Designing a minibinder for a DUF7898 domain-containing protein

A surface that mixes nonpolar and charged groups sets a binder a double problem. Nonpolar side chains must be covered closely enough to exclude water, while polar groups that lose their water need new partners. The site in this case, formed by helices and a loop on a DUF7898 domain-containing protein from Hypocreomycetidae, was such a surface.

The target sequence, which may be a single domain of that protein, was: MAAALDHFSDRLRAGAKSDLLALAQITFVKSRTARVFWENGFRSVAAVANADLSELLPILMQAQPSKLRIKGQESLKYEEKLMAKAKVISDSANRLWQIQMQQEVYEEE

The starting design, a helical minibinder of 94 residues, was: LSRRRIRAEATAIAARIARANGLSERLYLSISDFVTTYVLLLADFDDDATEDDFYNMARSVTLTFIARRDRNGGGGDDEDLLEEYFEELLEELQ

Modelled complex:
């Protein structure tokens, strides 16, 4: 994190934009879903990679458009679909995180 | 059935086909993530399938997505199209 500055709010906004761009690299995560992750404390690819699927599922439910919340008729299948998406998201975040760690090790040389 | 081998081969198949068709690195990596997850879900539900069945499915799913993308003209909606296609595949899994 940058040192304390007179423009603290500008640095906070810049940090959030950078976080959201990184999160949006994850498969199936676009700007809306990235913001929901960020608002819930998952603010880096590493944070998503280390999250349990049980933590990811509520975030994906919150991120769904209202028209896809067809309650009662297909609710069990709906959760199974979101869990499958959560698995894709977790795998993607782990792959991206491993790439980041390899780059950081390489840069120390 | 070896889940590690199925994972590795499905990933390679999807990435290789998508790369050969000129898709961007971000898109073919996303396709690899999705195809691998889908194939492993199928492996959980089909006791009679062979590894070749899953490799053929990875190939078929990847080629089908590419055909859909080509039909749509390659706009800025490739990741949305991929997510929509994944949802359709999951519905058929039932």
């Amino acid at each position: 994190m940058a040192a304390a500055l007179d423009h603290f709010s500008d640095r906070l906004r810049a940090g959030a934009k950078s976080d959201l761009l990184a999160l949006a690299q994850i498969t199936f995560v676009k700007s809306r879903t990235a913001r929901v992750f960020w608002e819930n404390g998952f603010r880096s690819v590493a944070a998503v990679a280390n999250a349990d699927l049980s933590e990811l599922l509520p975030i994906l439910m919150q991120a769904q458009p209202s028209k896809l919340r067809i309650k009662g008729q297909e609710s069990l299948k709906y959760e199974e679909k979101l869990m499958a998406k959560a698995k894709v998201i977790s795998d993607s975040a782990n792959r991206l995180w491993q790439i980041q760690m390899q780059q950081e090790v390489y840069e120390e040389e | 059935l070896s889940r590690r081998r199925i994972r590795a081969e499905a990933t390679a198949i999807a990435a290789r086909i998508a790369r050969a068709n000129g898709l961007s690195e971000r898109l073919y990596l996303s396709i690899s993530d999705f195809v691998t997850t889908y194939v492993l879900l199928l492996a959980d539900f089909d006791d009679d399938a062979t590894e070749d069945d899953f490799y053929n499915m990875a190939r078929s799913v990847t080629l089908t997505f590419i055909a859909r993308r080509d039909r749509n003209g390659g706009g800025g909606d490739d990741e949305d199209l991929l997510e929509e296609y994944f949802e359709e595949l999951l519905e058929e899994l039932q």

All structures and binding outcomes described here were computed, not measured. A script chose the swaps, and each candidate was made from and compared with the baseline, the best design up to that point. The first baseline was the starting design, which could not be placed on the target with confidence.

The first candidate, L29H in the binder's second helix, ranked about the same as the baseline. Histidine put a polar ring in place of an aliphatic side chain, but neither version had a dependable position on the target, so there were no contacts to compare. The swap was dropped.

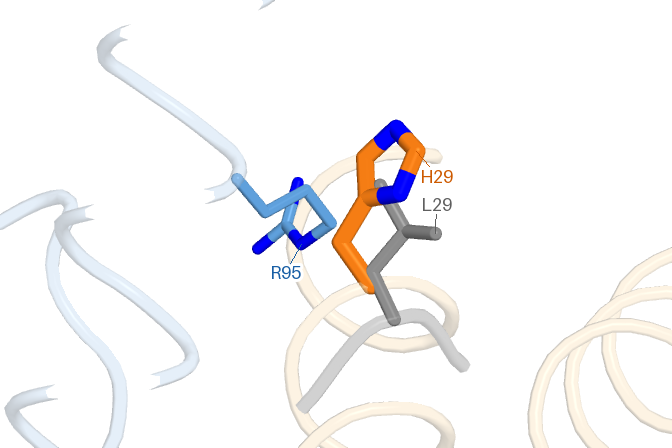
The binder's L29H swap is shown with target R95, with the old side chain in gray, the new one in orange and the target residue in blue. Here and below, any dashes link polar atoms that lie close in one sampled model; the text goes by what most predictions agree on, which may be fewer bonds.

R26Y/E87W also left the ranking essentially unchanged. It exchanged charged residues in the second and fourth helices for large aromatic ones. Such rings often anchor interfaces, but here the binding mode remained uncertain, and neither was kept.

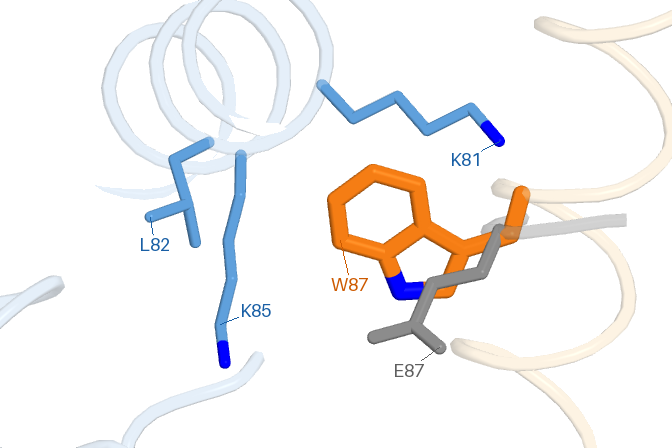
The binder's E87W swap is shown with target K81, L82 and K85.

With R26V/E83Q, the design ranked worse. These swaps removed a positive charge from the second helix and a negative charge from the fourth. Without a reliable complex before or after, the decline could not be assigned to either one.

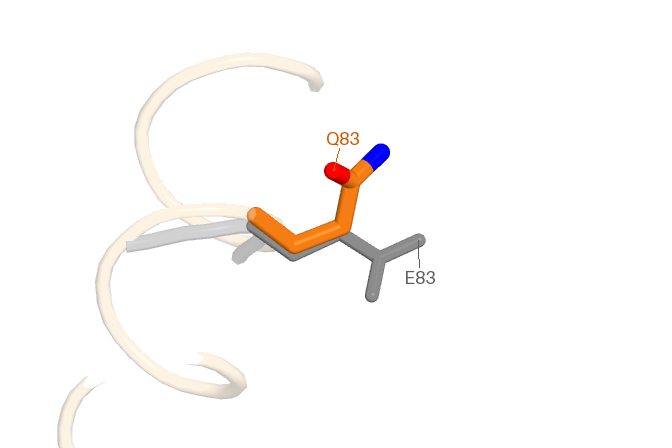
The binder's E83Q swap is shown with the old binder laid onto the new pose and no target residue close enough to draw.

L90E, in the fourth helix, was predicted to bind more weakly than the baseline. A carboxylate is much harder to bury than a leucine side chain, so the swap may have spoiled a useful nonpolar surface. That remained conjecture, since neither design was confidently placed.

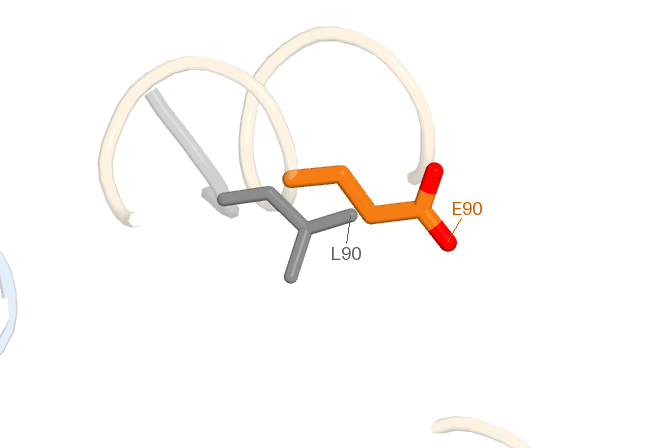
The binder's L90E swap appears with the old binder superimposed on the new pose and no target residue within drawing range.

E87R reversed a charge on the fourth helix and ranked worse. The placement was again too uncertain for contacts to explain the result, and the starting design remained the baseline.

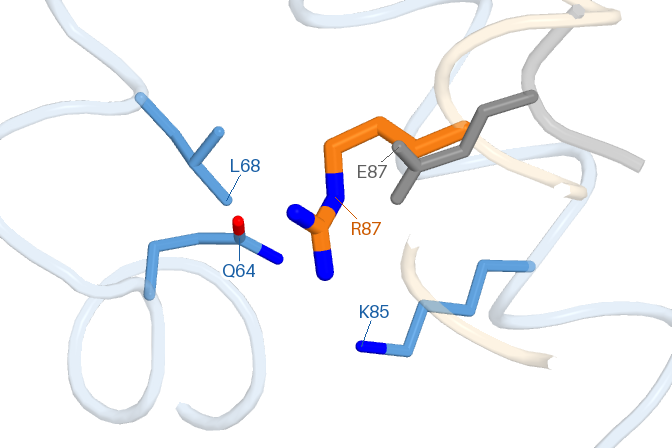
The binder's E87R swap is shown with target Q64, L68 and K85.

The candidate carrying T37V, in the second helix, ranked better and became the baseline. The binder now took up a well-defined position, in which V37 lay against target K87 and V88. Threonine and valine have nearly the same shape, but valine has a methyl group where threonine has a hydroxyl. The likely advantage was that valine could meet the target's valine and the hydrocarbon stem of its lysine without burying a group that needed a hydrogen bond.

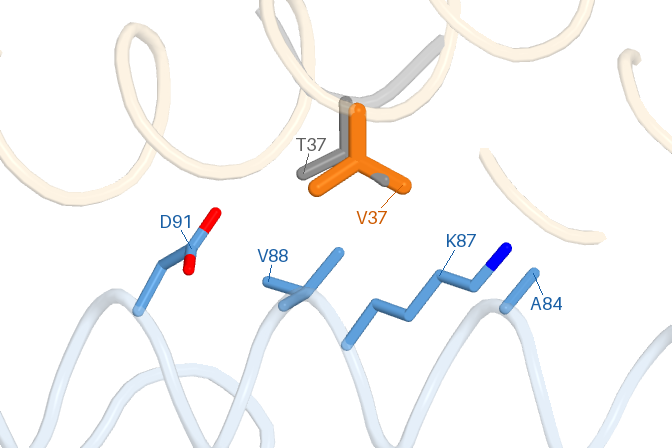
The binder's T37V swap is shown with target A84, K87, V88 and D91.

On this baseline, D46N made no appreciable difference to the ranking. The position lay in a binder loop, where neither aspartate nor asparagine kept up any contact with the target. Its charge apparently mattered little, and aspartate stayed.

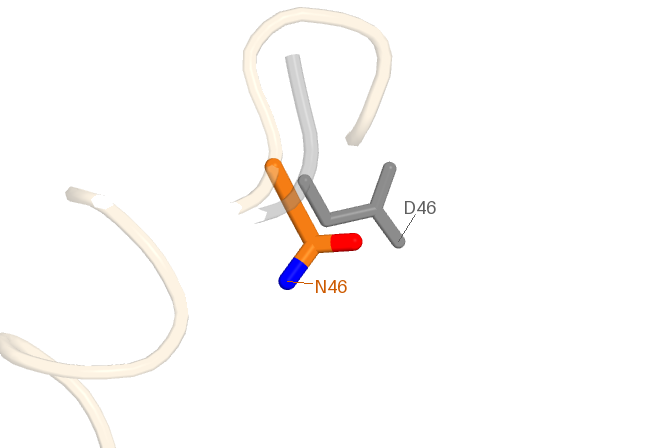
The binder's D46N swap is shown, with no target residue near enough to be drawn.

D33E/L82V ranked far worse. In the baseline, D33 on the second helix had formed hydrogen bonds to target T27 and S92, rested against that serine and made a salt bridge with target R95. Binder L82, on the fourth helix, had lain against F28 in the target's loop. After the swaps, the complex could no longer be modelled with confidence. Glutamate's extra methylene may have pushed the carboxylate out of its polar network, or the shorter valine may have fallen short of the aromatic ring. Both swaps preserved chemical class while changing reach, but their effects could not be separated.

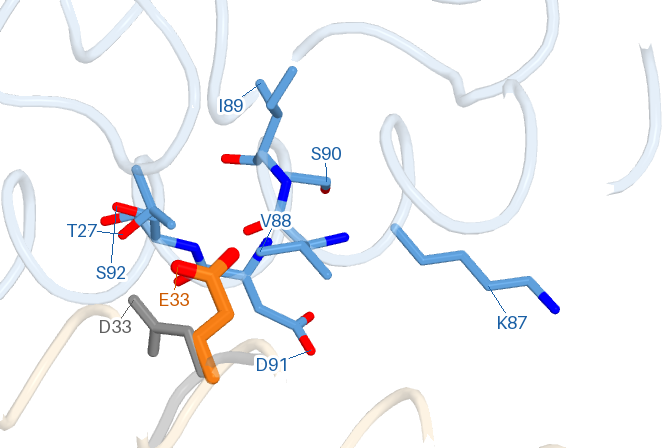
The binder's D33E swap is shown with target T27, V88, D91, S92 and their neighbors, with the variant laid onto the earlier design's pose.

E79L, in the fourth helix, was predicted to bind far more weakly. The glutamate had only grazed target F28, yet with leucine there the binder lost its defined placement. So slight a contact did not account for so large a loss.

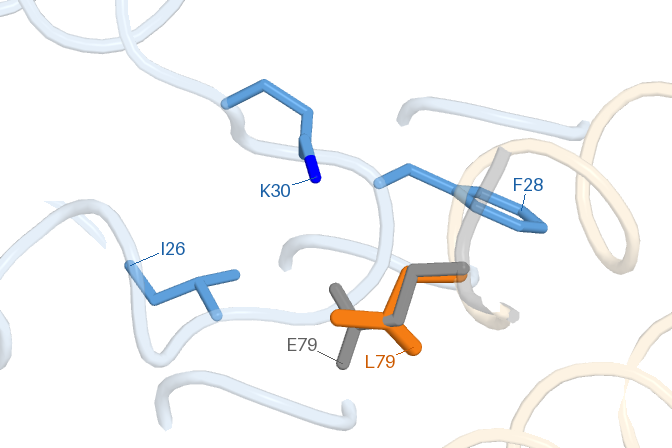
The binder's E79L swap appears with target I26, F28 and K30, with the variant superimposed on the earlier design's pose.

Q94Y, at the binder's C-terminus, was predicted to bind more tightly. Glutamine had made only glancing contact with target K77, whereas tyrosine settled against both K77 and E80 on the target's helix. A tyrosine ring offers a broad face to the methylene groups of long charged side chains while its hydroxyl can stay in water, which probably suited this polar edge of the site. Q94Y joined T37V in the baseline.

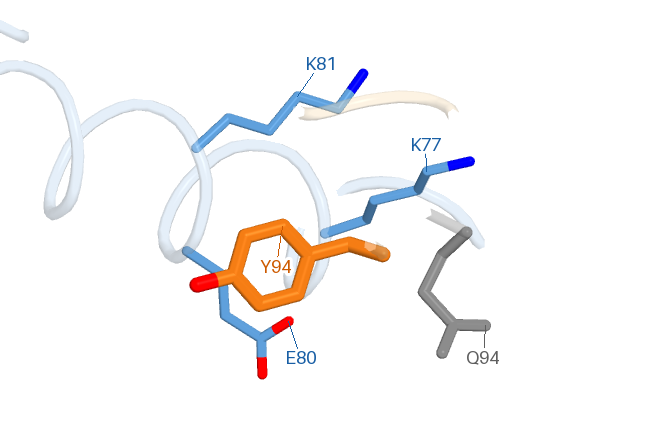
The binder's Q94Y swap is shown with target K77, E80 and K81.

E91Q, near the end of the fourth helix, ranked level with the baseline. The glutamate's salt bridge to target K81 gave way to a hydrogen bond from glutamine to the same lysine. A neutral partner seemed to serve about as well, perhaps because water weakens ion pairs at a protein surface. The swap was not carried forward.

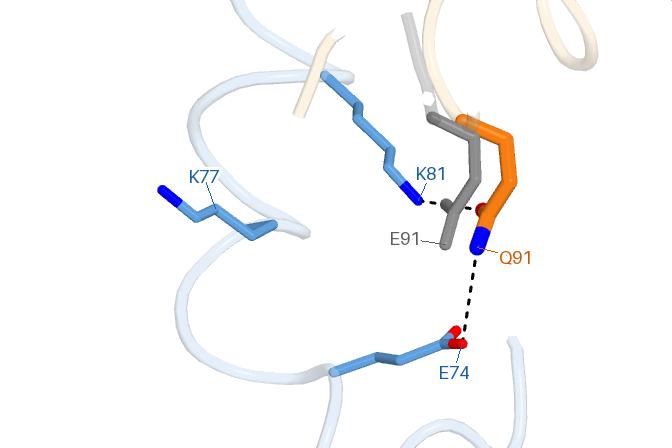
The binder's E91Q swap is shown with target E74, K77 and K81.

The candidate with F86Y, also in the fourth helix, ranked far worse. The binder's phenylalanine had nestled among target F28, A84 and V88, and with tyrosine no reliable complex emerged. Those neighbors were all nonpolar, so the added hydroxyl probably either lacked room or lost its water without finding a partner. The side chain that had helped among charged residues at the edge was thus poorly tolerated in the hydrophobic center.

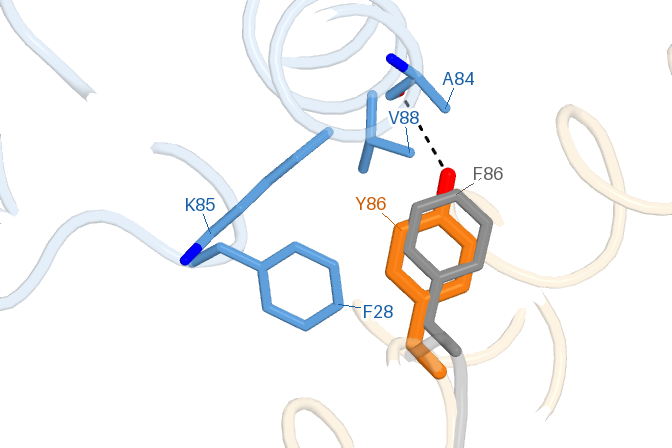
The binder's F86Y swap is shown with target F28, A84, K85 and V88.

S32A/F34M, both in the second helix, ranked better. Binder position 32 had no lasting contact with the target as either serine or alanine. At position 34, phenylalanine had touched target F28 and V88, while methionine touched only F28, so the gain was not explained by added contacts. Alanine favors a helix more than serine does and may have steadied the binder, or the flexible methionine may have fitted more comfortably against the target's ring. Neither swap was tested alone, and both entered the baseline alongside T37V and Q94Y.

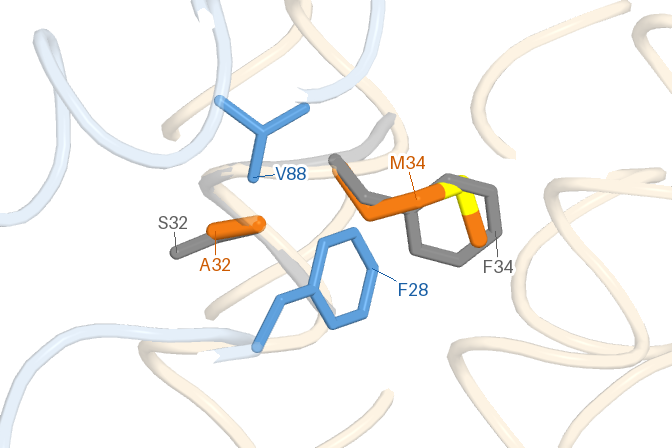
The binder's F34M and S32A swaps are shown with target F28 and V88.

L29H was then tried on this baseline, and the ranking hardly moved. Leucine and histidine each lay against target R95, and elsewhere binder E79 came into closer contact with target F28. Arginine can rest on either an aliphatic group or a flat ring, which may explain the indifference. Leucine was retained.

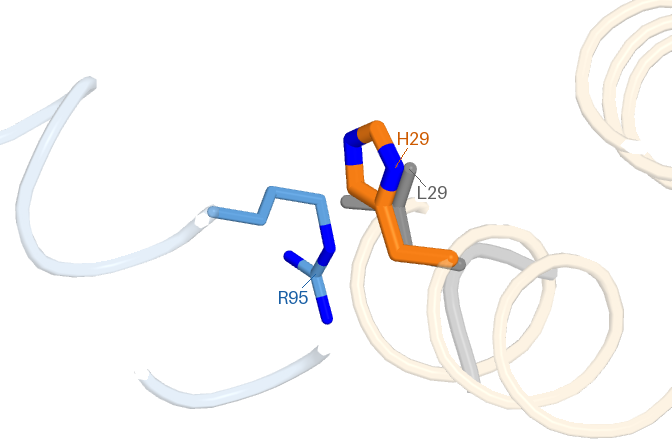
The binder's L29H swap is shown beside target R95.

E79M ranked on a par with the baseline and was not adopted. Glutamate had brushed target I26, T27 and F28, and methionine brushed only F28. Binder D33 also lost its hydrogen bond to target S92, at no evident net cost. The tolerance of methionine argued against a simple need for negative charge at position 79. Leucine's earlier result might have reflected its branched shape or the different baseline, but the contacts did not settle the matter.

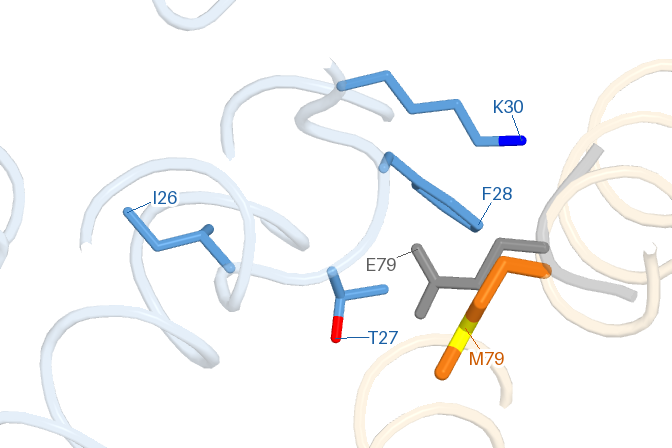
The binder's E79M swap is shown with target I26, T27, F28 and K30.

For S30T/D80Q, predicted binding was far weaker. Binder S30, in the second helix, had both touched target T27 and formed a hydrogen bond to it, whereas threonine kept the contact without the bond. Binder D80, in the fourth helix, had lain against target K30 in a salt bridge, whereas glutamine scarcely reached that lysine. A new hydrogen bond from binder R26 to the backbone of target Q25 did not compensate. Threonine's extra methyl may have turned its hydroxyl away from its partner, but both swaps loosened contacts with the target's loop, and either could have contributed.

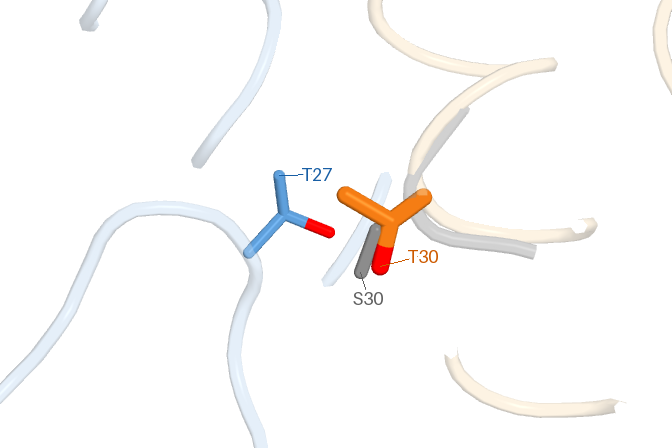
The binder's S30T swap is shown with target T27.

E79R/L82I, in the fourth helix, ranked worse. Arginine reached further than the glutamate had and formed hydrogen bonds to the backbone of target A24 and V29. Isoleucine, however, gave up leucine's contact with target F28, and binder D33 lost its hydrogen bonds to target T27 and S92. The new backbone bonds apparently did not repay these losses. Both candidates with a beta-branched residue at position 82 had now fared poorly, which suggested that leucine's shape mattered, although each had carried a second swap.

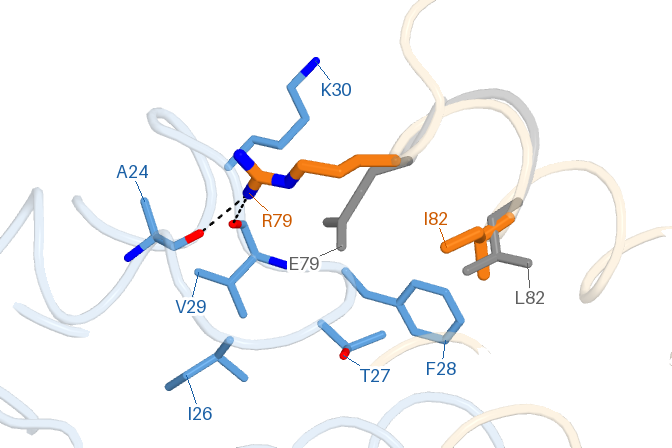
The binder's E79R and L82I swaps are shown with target A24, I26, T27, F28, V29 and K30.

D77E/D80E left predicted binding about where it had been, and the baseline stood. Binder D77, in a loop, and binder D80 had each formed a salt bridge with target K30. The glutamate at position 77 made no persistent contact, and the one at position 80 lay against the lysine without pairing with its charge. These salt bridges therefore seemed to contribute little. By inference, the large loss with S30T/D80Q had owed more to the change at position 30, or to lost packing or charge at position 80, than to the salt bridge itself.

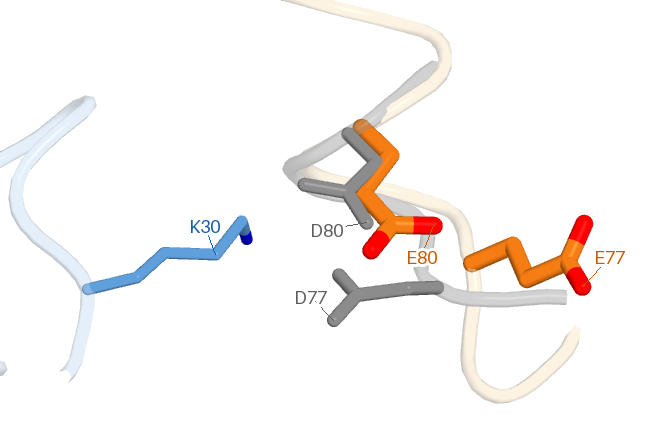
The binder's D80E and D77E swaps are shown with target K30.

The best design overall carried S32A/F34M/T37V/Q94Y. It ranked far better than the starting design, and its interface was predicted with confidence. Its sequence was: LSRRRIRAEATAIAARIARANGLSERLYLSIADMVTVYVLLLADFDDDATEDDFYNMARSVTLTFIARRDRNGGGGDDEDLLEEYFEELLEELY

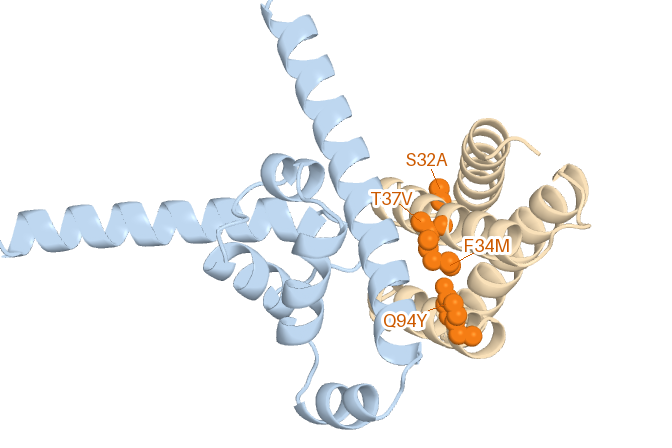
The whole final complex is shown with the target in pale blue, the binder in pale orange and the side chains that differ from the start as orange spheres.

Taken together, the predictions favored a binder that covered target F28, A84 and V88 with closely fitting nonpolar side chains. Binder M34, L82 and F86 gathered around target F28, with F86 also reaching A84 and V88. Binder V37 met target K87 and V88, and binder L90 met target K81 and A84. The clearest single-swap evidence spoke against hydroxyl groups in this region, since valine was preferred to threonine at position 37 and phenylalanine to tyrosine at position 86. Alanine at 32 and methionine at 34 were supported only as a pair.

Beside this patch, the favored designs kept short polar side chains, with binder S30 bonded to target T27 and binder D33 engaging target T27, S92 and R95. At the edge, they gained from a tyrosine at position 94 lying against target K77 and E80. Salt bridges ringed the modelled interface, including binder R7 to target D91 and binder E83 to target K85, although those to target K30 and K81 could be given up with little change. The predictions counted against leucine at binder position 79 and, in the starting design, against glutamate at 90 and arginine at 87. Less certainly, because the swaps came in pairs, they also counted against enlarging S30 or D33, neutralizing D80, or replacing L82 with a beta-branched residue.